Biochemist: The target is HolC, the chi subunit of DNA polymerase III from Pseudomonadota: MTQIDFYTHAADKYHTACVLCAKAVERGLRVMVYTPDAATTERMDKLLWSTPAVGFIPHCRASDSLASVTPVIVDHNTDTLAHDDILLNLHTEQPLFFSRFHRLIEIVSTEENDRTAARERFRFYRDRGYEIHSHDIGNKGR

The starting nanobody, numbered sequentially along its chain, is: EVQLVESGGGLVQAGGSLRLSCVASGILVRETIMAWYRQPPGNERDWVATILSERTFYADSVKGRFTVSRDNAKNTLYLQMNSLEPEDTATYYCWDQVRKIWGQGTLVTVSS

Structure prediction before any mutation:
Amino acid sequence: MTQIDFYTHAADKYHTACVLCAKAVERGLRVMVYTPDAATTERMDKLLWSTPAVGFIPHCRASDSLASVTPVIVDHNTDTLAHDDILLNLHTEQPLFFSRFHRLIEIVSTEENDRTAARERFRFYRDRGYEIHSHDIGNKGR
Amino acid sequence: EVQLVESGGGLVQAGGSLRLSCVASGILVRETIMAWYRQPPGNERDWVATILSERTFYADSVKGRFTVSRDNAKNTLYLQMNSLEPEDTATYYCWDQVRKIWGQGTLVTVSS
């Protein structure tokens, strides 16, 4: 059953996504970064290129011939799902295919619209009995 | 069994060029993610360049001076190093990301 992790109070959602990808790859896990559109896919692609934790994070699109052996897939197109370890959701709605993964990561910024959408996704998972863990990464108001 | 063998290292003066080779056996270089790393004397290994499918990626310190490529028919990874600086002195390693296999390394020394 998929374990769900919410990372809350992220000052920069996309930078947080890169840090979590780096940690997962260091543990030998593979990540699907699910984005809402091509522009966000390109933004994440650039950030993963330029935001190394200890070096380069190998990544490609879901349609790439090396997708199944690449640690990080970044895409808005979900016709092919090569990974089953971690789904990192950057979409505003719950990914319909999230239960195919061992772990789902949700990231919630400090922006009100993002928090409101995230509360809807949280309720969706909770009401269906998923195990949910929350991680406050803001450090403010602790 | 996978084996990666680097060659082409040596002594070169600053401003010079070298081409490193990494011959692979037991894998096809086109079917994996290949990279170059380097270890300066007394330091940890640093990422240099990666080739993934048709894309190439470079560390900021080498961008514009180094070029990674591969020859699929020869099953060989290359690193063309131009405008070499003394800070480029290191042992250079070939790396297969998928199998996490290192080559034995080739020493590059750049003199002033």

Structural biologist: Every structure and binding effect here is computed, not measured.

Biochemist: Could Gln97→Trp in the nanobody's CDR3 give it a tighter hold on HolC?

Structural biologist: Yes, a much tighter predicted hold. Gln97 rests against the target's Pro58, while tryptophan keeps that contact and also reaches Pro71. A broad aromatic face probably suits these proline rings better than a polar amide does. This variant becomes the reference, the design we build on and compare against.

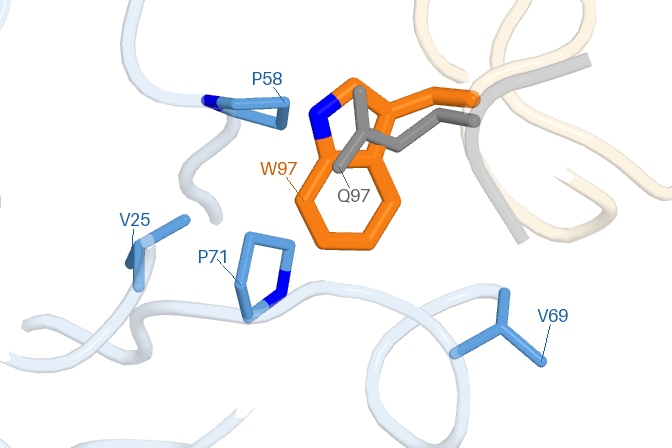
Gln97→Trp near HolC's Val25, Pro58, Val69 and Pro71, with the old side chain gray, the new one orange and target residues blue. Only one of the repeated predictions is pictured each time, with dashes for its possible hydrogen bonds; the description keeps to bonds found in a majority of the models.

Biochemist: Give me a call on Thr50→Ala with Leu52→Ile in CDR2: keep, cut, or indifferent?

Structural biologist: Cut; predicted binding worsens. Ala50 still touches HolC's Phe56, and the branched Ile52 keeps Pro58 but trades Leu66 for Trp49. The nanobody's Ala35, Tyr37 and Trp47 gain contacts, yet its Phe57 loses Phe56. The rearranged packing seems to fit less well, though neither mutation can be singled out.

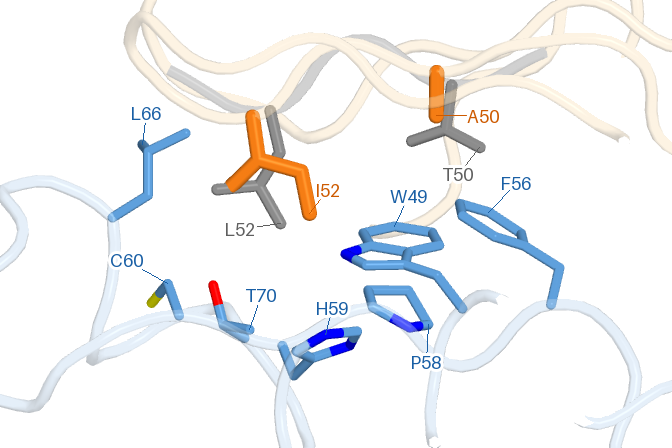
Thr50→Ala and Leu52→Ile, with HolC's Trp49, Phe56, Pro58 and Leu66 among the residues shown.

Biochemist: Would a Trp97→Leu variant outcompete the reference for the target?

Structural biologist: No, it is predicted to lose by a wide margin. Leucine touches the same target prolines, Pro58 and Pro71, but the nanobody's Ile33 loses Pro58. Hydrophobicity alone appears insufficient at this CDR3 position; tryptophan's size and flatness probably matter.

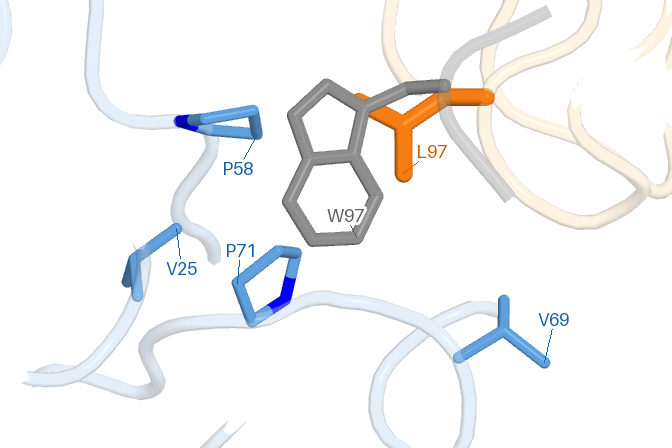
Trp97→Leu beside HolC's Val25, Pro58, Val69 and Pro71.

Biochemist: Tell me whether Arg30→Ser in CDR1 with Tyr58→Trp in CDR2 leaves binding better or worse.

Structural biologist: Better, by prediction, and both enter the reference. Position 30 only grazes HolC's Leu66, before and after. Tyr58 has no consistent contact, whereas Trp58 packs against the target's helical Trp49 and makes a backbone hydrogen bond with it. The framework's Trp47 meets Trp49 too. This aromatic cluster is a plausible explanation, but the serine could also contribute.

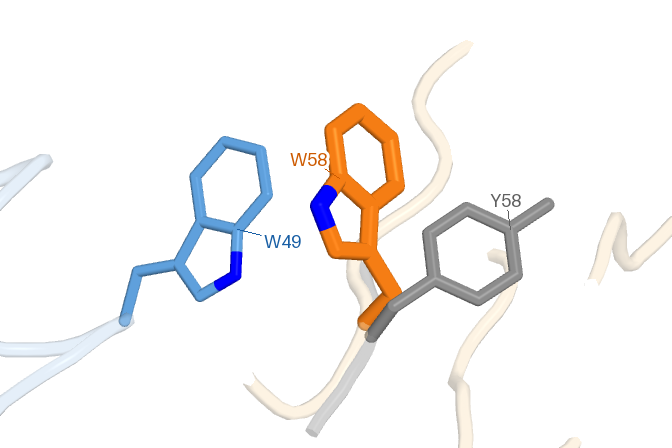
Tyr58→Trp beside HolC's Trp49.

Biochemist: Could Phe57→Ala in CDR2 tighten the nanobody's grip?

Structural biologist: No, the modelled grip is far looser. Phe57 lies against HolC's Trp49, Phe56 and His59, and alanine no longer reaches His59. Although the nanobody's Arg55 now touches Trp49, Trp47 loses that contact and Trp58 loses its hydrogen bond. The phenyl ring seems to support its neighbours' contacts as well as making its own.

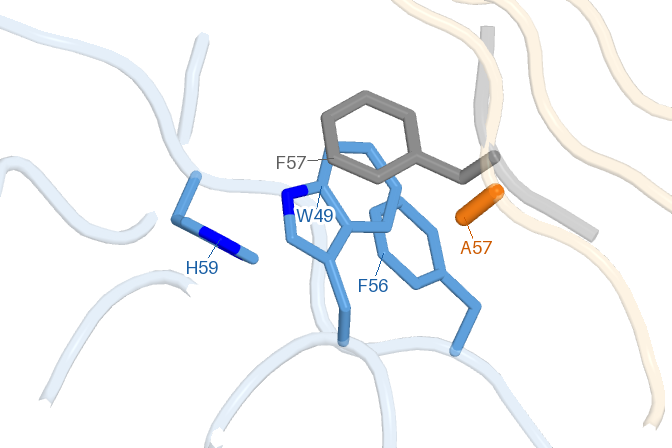
Phe57→Ala beside HolC's Trp49, Phe56 and His59.

Biochemist: What is your call on Ile33→Val in CDR1 with Ser53→Thr in CDR2?

Structural biologist: Cut; predicted binding worsens sharply. The shorter valine keeps HolC's Pro58 but loses Thr70. Thr53 retains serine's hydrogen bond to Asp64, adds one to Ser65 and touches Leu66. Meanwhile, the nanobody's Leu52 shifts from Leu66 to Thr70, and its Glu54 comes close to the similarly negative Asp64. Lost packing or repulsion could outweigh the gains, and either mutation could be responsible.

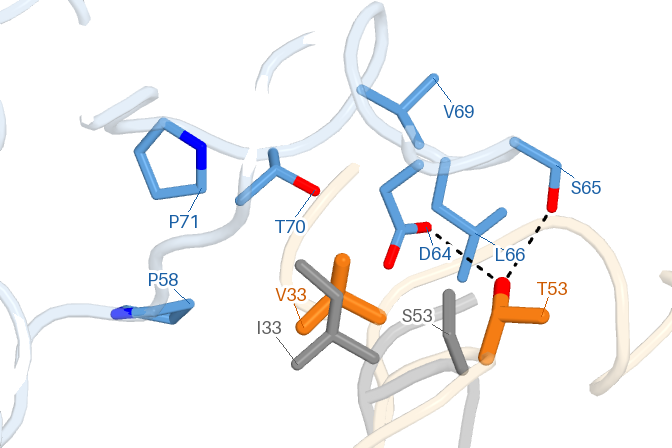
Ile33→Val and Ser53→Thr, with HolC's Pro58, Asp64, Ser65, Leu66 and Thr70 among the residues shown.

Biochemist: Would the nanobody with Thr32→Pro in CDR1 win the target from the reference?

Structural biologist: No, it is expected to lose heavily. Thr32 only brushes HolC's Leu66, so its contacts explain little, and the variant cannot be placed reliably on the target. Proline restricts the backbone and removes an amide hydrogen, which might distort the loop carrying Ile33.

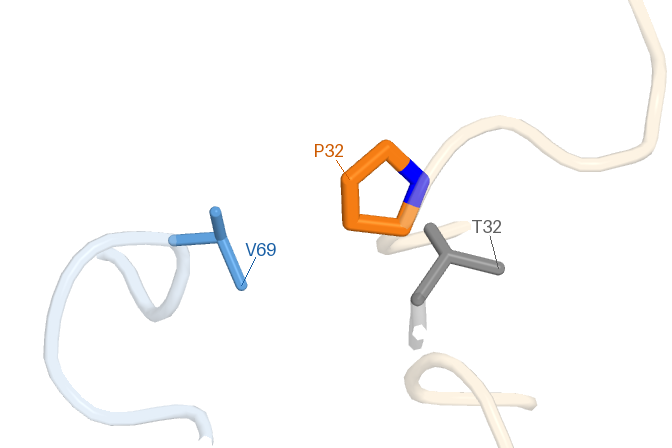
Thr32→Pro near HolC's Val69.

Biochemist: Does Phe57→Ser leave the nanobody binding better or worse than the reference?

Structural biologist: Far worse, in the prediction. Like alanine, serine stays against HolC's Trp49 and Phe56 but misses His59. The nanobody's Arg55 again picks up Trp49, while both Trp47 and Trp58 let go of it. A small polar group apparently cannot replace a ring among these aromatics.

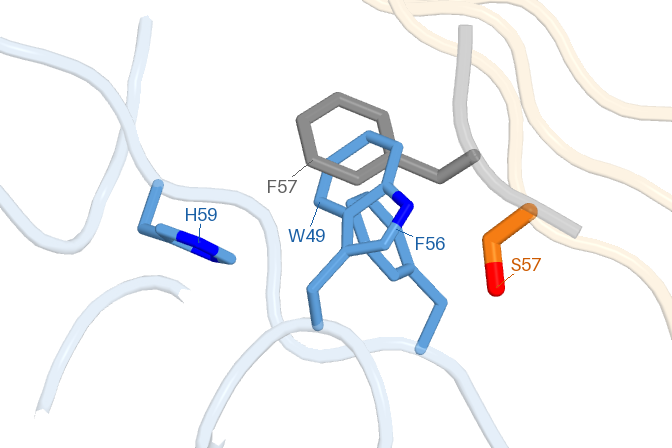
Phe57→Ser beside HolC's Trp49, Phe56 and His59.

Biochemist: Could Leu52→Pro in CDR2 give a firmer hold?

Structural biologist: No, the computed hold is much weaker. Leu52 sits against Leu66 in a HolC loop, which proline scarcely reaches, and the nanobody's Trp58 stops packing against Trp49. Proline may both remove a hydrophobic contact and reshape CDR2.

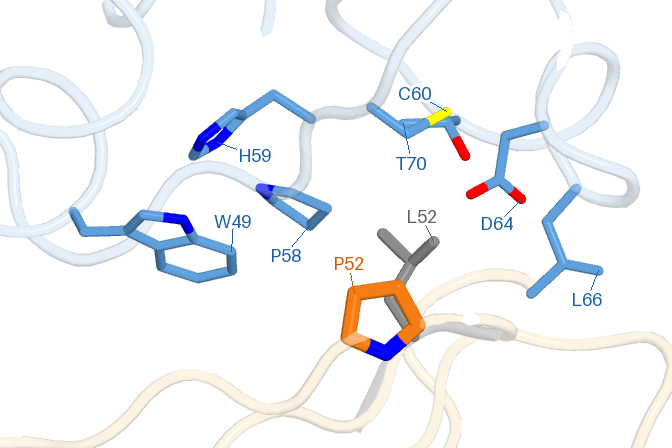
Leu52→Pro, with HolC's Trp49, Pro58 and Leu66 among the residues shown.

Biochemist: Keep, cut, or indifferent on Thr56→Met in the nanobody's CDR2?

Structural biologist: Indifferent; predicted binding is about flat, so the reference keeps threonine. Both side chains merely skim HolC's Trp49. The longer, greasier methionine seems to find nothing more to grip.

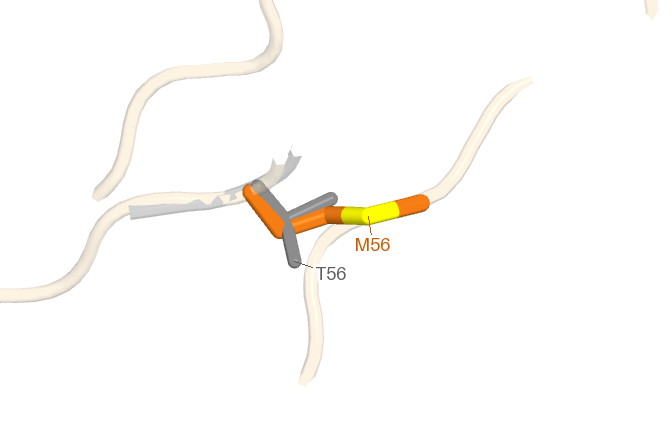
Thr56→Met, with no target residue close enough to be drawn.

Biochemist: Would a variant with Ile33→Met in CDR1 and Thr50→Asp in CDR2 outcompete the reference?

Structural biologist: No, it is predicted to fall far behind. In the reference, Ile33 touches HolC's Pro58 and Thr70, and Thr50 touches Phe56. The variant has no dependable bound arrangement, so its contacts are unknown. Burying a charge against Phe56 could be costly, and flexible methionine might fit poorly, but their effects cannot be separated.

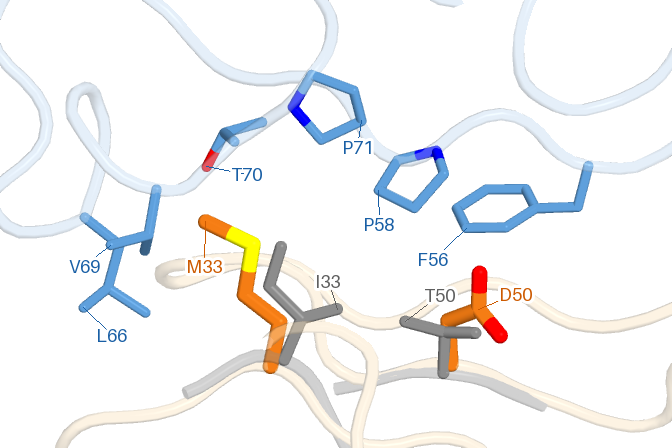
Ile33→Met and Thr50→Asp laid onto the earlier design's pose, near HolC residues including Phe56, Pro58 and Thr70.

Biochemist: Tell me whether Ile33→Phe with Leu52→Arg makes binding better or worse.

Structural biologist: Much worse, as modelled, and how the variant would sit on HolC is uncertain. Phenylalanine might crowd the spot where Ile33 meets the target's Pro58 and Thr70, while arginine brings a charge where Leu52 meets Leu66. Either or both could be the problem.

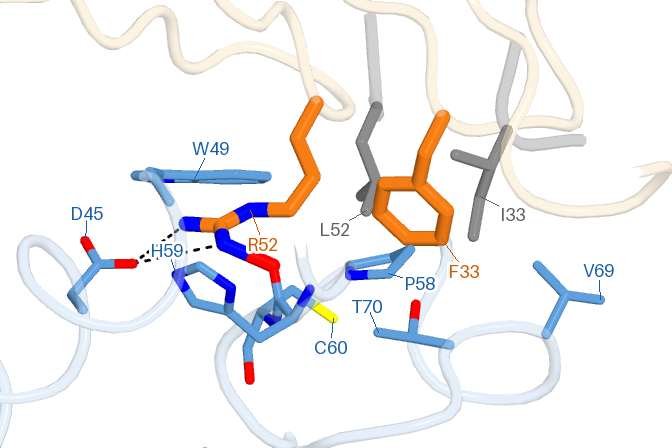
Ile33→Phe and Leu52→Arg, with HolC's Trp49, Pro58 and Thr70 among the residues shown.

Biochemist: Could Phe57→Val give the nanobody a tighter hold?

Structural biologist: No, a far looser one is predicted. Valine keeps HolC's Trp49 but loses Phe56 and His59, and the nanobody's Trp47 and Trp58 both part from Trp49. Together with alanine and serine, this suggests that the position needs a ring's reach and shape, which a compact hydrophobic group lacks.

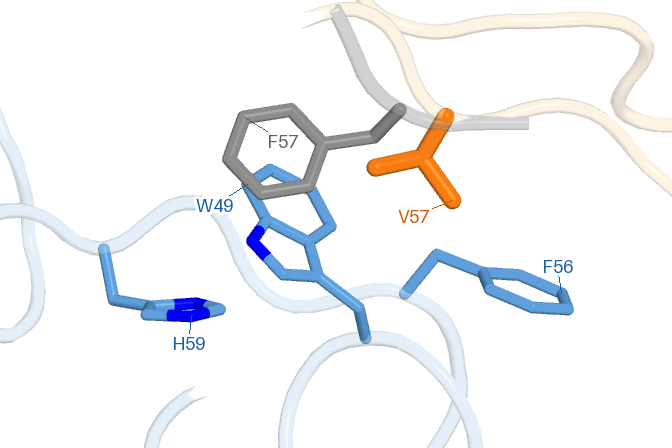
Phe57→Val beside HolC's Trp49, Phe56 and His59.

Biochemist: Give me your call on Phe57→Tyr with Trp58→Tyr in CDR2.

Structural biologist: Cut; computed binding drops steeply. Tyr57 preserves phenylalanine's contacts with HolC's Trp49, Phe56 and His59, and the nanobody's Arg55 gains a hydrogen bond to the His59 backbone. Tyr58 keeps the backbone hydrogen bond with Trp49 but does not pack against it, and Trp47 loses Trp49 too. Thinner packing there may explain the drop, though the added hydroxyl at 57 could also cost something.

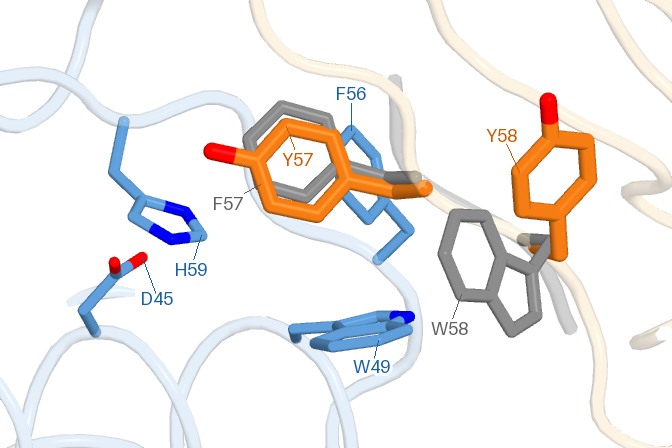
Phe57→Tyr and Trp58→Tyr near HolC's Asp45, Trp49, Phe56 and His59.

Biochemist: Would an Arg55→Ser variant in CDR2 beat the reference to the target?

Structural biologist: No, it is expected to lose badly. Arg55 forms a salt bridge with HolC's helical Asp45, despite lying near the positive Arg61. Serine makes no lasting contact, and the nanobody's Trp58 also loses its hold on Trp49. The salt bridge appears worth more than any relief from repulsion, perhaps because it also anchors the loop.

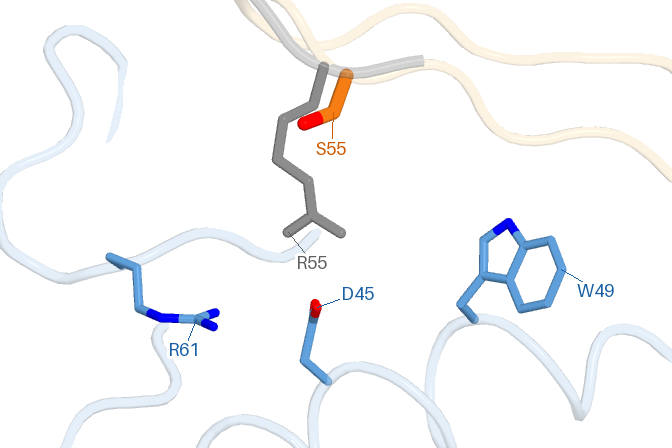
Arg55→Ser near HolC's Asp45, Trp49 and Arg61.

Biochemist: Is binding better or worse with Ser53→Tyr in CDR2?

Structural biologist: Far worse, the prediction says. Serine's hydrogen bond to HolC's Asp64 disappears, and tyrosine only brushes Ser65 and Leu66. The nanobody's Trp47 also loses Trp49, and its Phe57 loses His59. The bulky ring probably carries its hydroxyl too far out and disturbs how CDR2 sits.

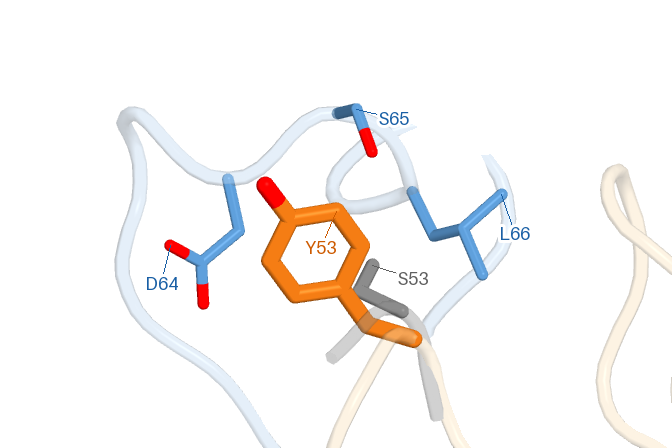
Ser53→Tyr near HolC's Asp64, Ser65 and Leu66.

Biochemist: Which design comes out best overall?

Structural biologist: The one carrying Arg30→Ser, Tyr58→Trp and Gln97→Trp. It has a confidently modelled interface and is predicted to bind far better than the starting nanobody.

Its sequence is: EVQLVESGGGLVQAGGSLRLSCVASGILVSETIMAWYRQPPGNERDWVATILSERTFWADSVKGRFTVSRDNAKNTLYLQMNSLEPEDTATYYCWDWVRKIWGQGTLVTVSS

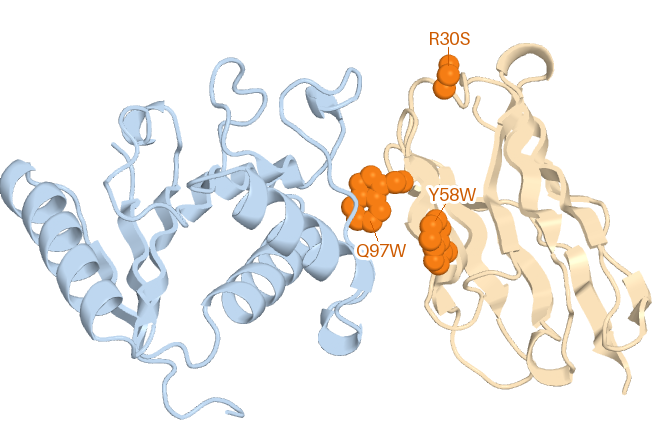
The whole final complex, with HolC pale blue, the nanobody pale orange and the side chains that differ from the start as orange spheres.

Biochemist: So what does HolC want from a binder?

Structural biologist: The predictions favor large aromatic side chains on two patches. The nanobody's Trp97 covers HolC's Val25, Pro58 and Pro71, with Val98 alongside on Val69. Its Phe57 meets the target's Trp49, Phe56 and His59, supported by Trp47 and Trp58, although Trp58's benefit is never isolated.

Around these, they favor retaining the nanobody's medium-sized, uncharged residues: Ile33 against Pro58 and Thr70, Thr50 against Phe56, and Leu52 against Leu66. The polar anchors are a long, positive Arg55 for HolC's Asp45 and a small hydrogen-bonding Ser53 for Asp64. Nanobody position 56 accepts methionine without gain.

The predictions argue against smaller side chains at nanobody positions 55, 57 and 97, proline at 32 or 52, and a bulky ring at 53. Charges at 50 or 52 also look risky, though that evidence comes only from paired mutations.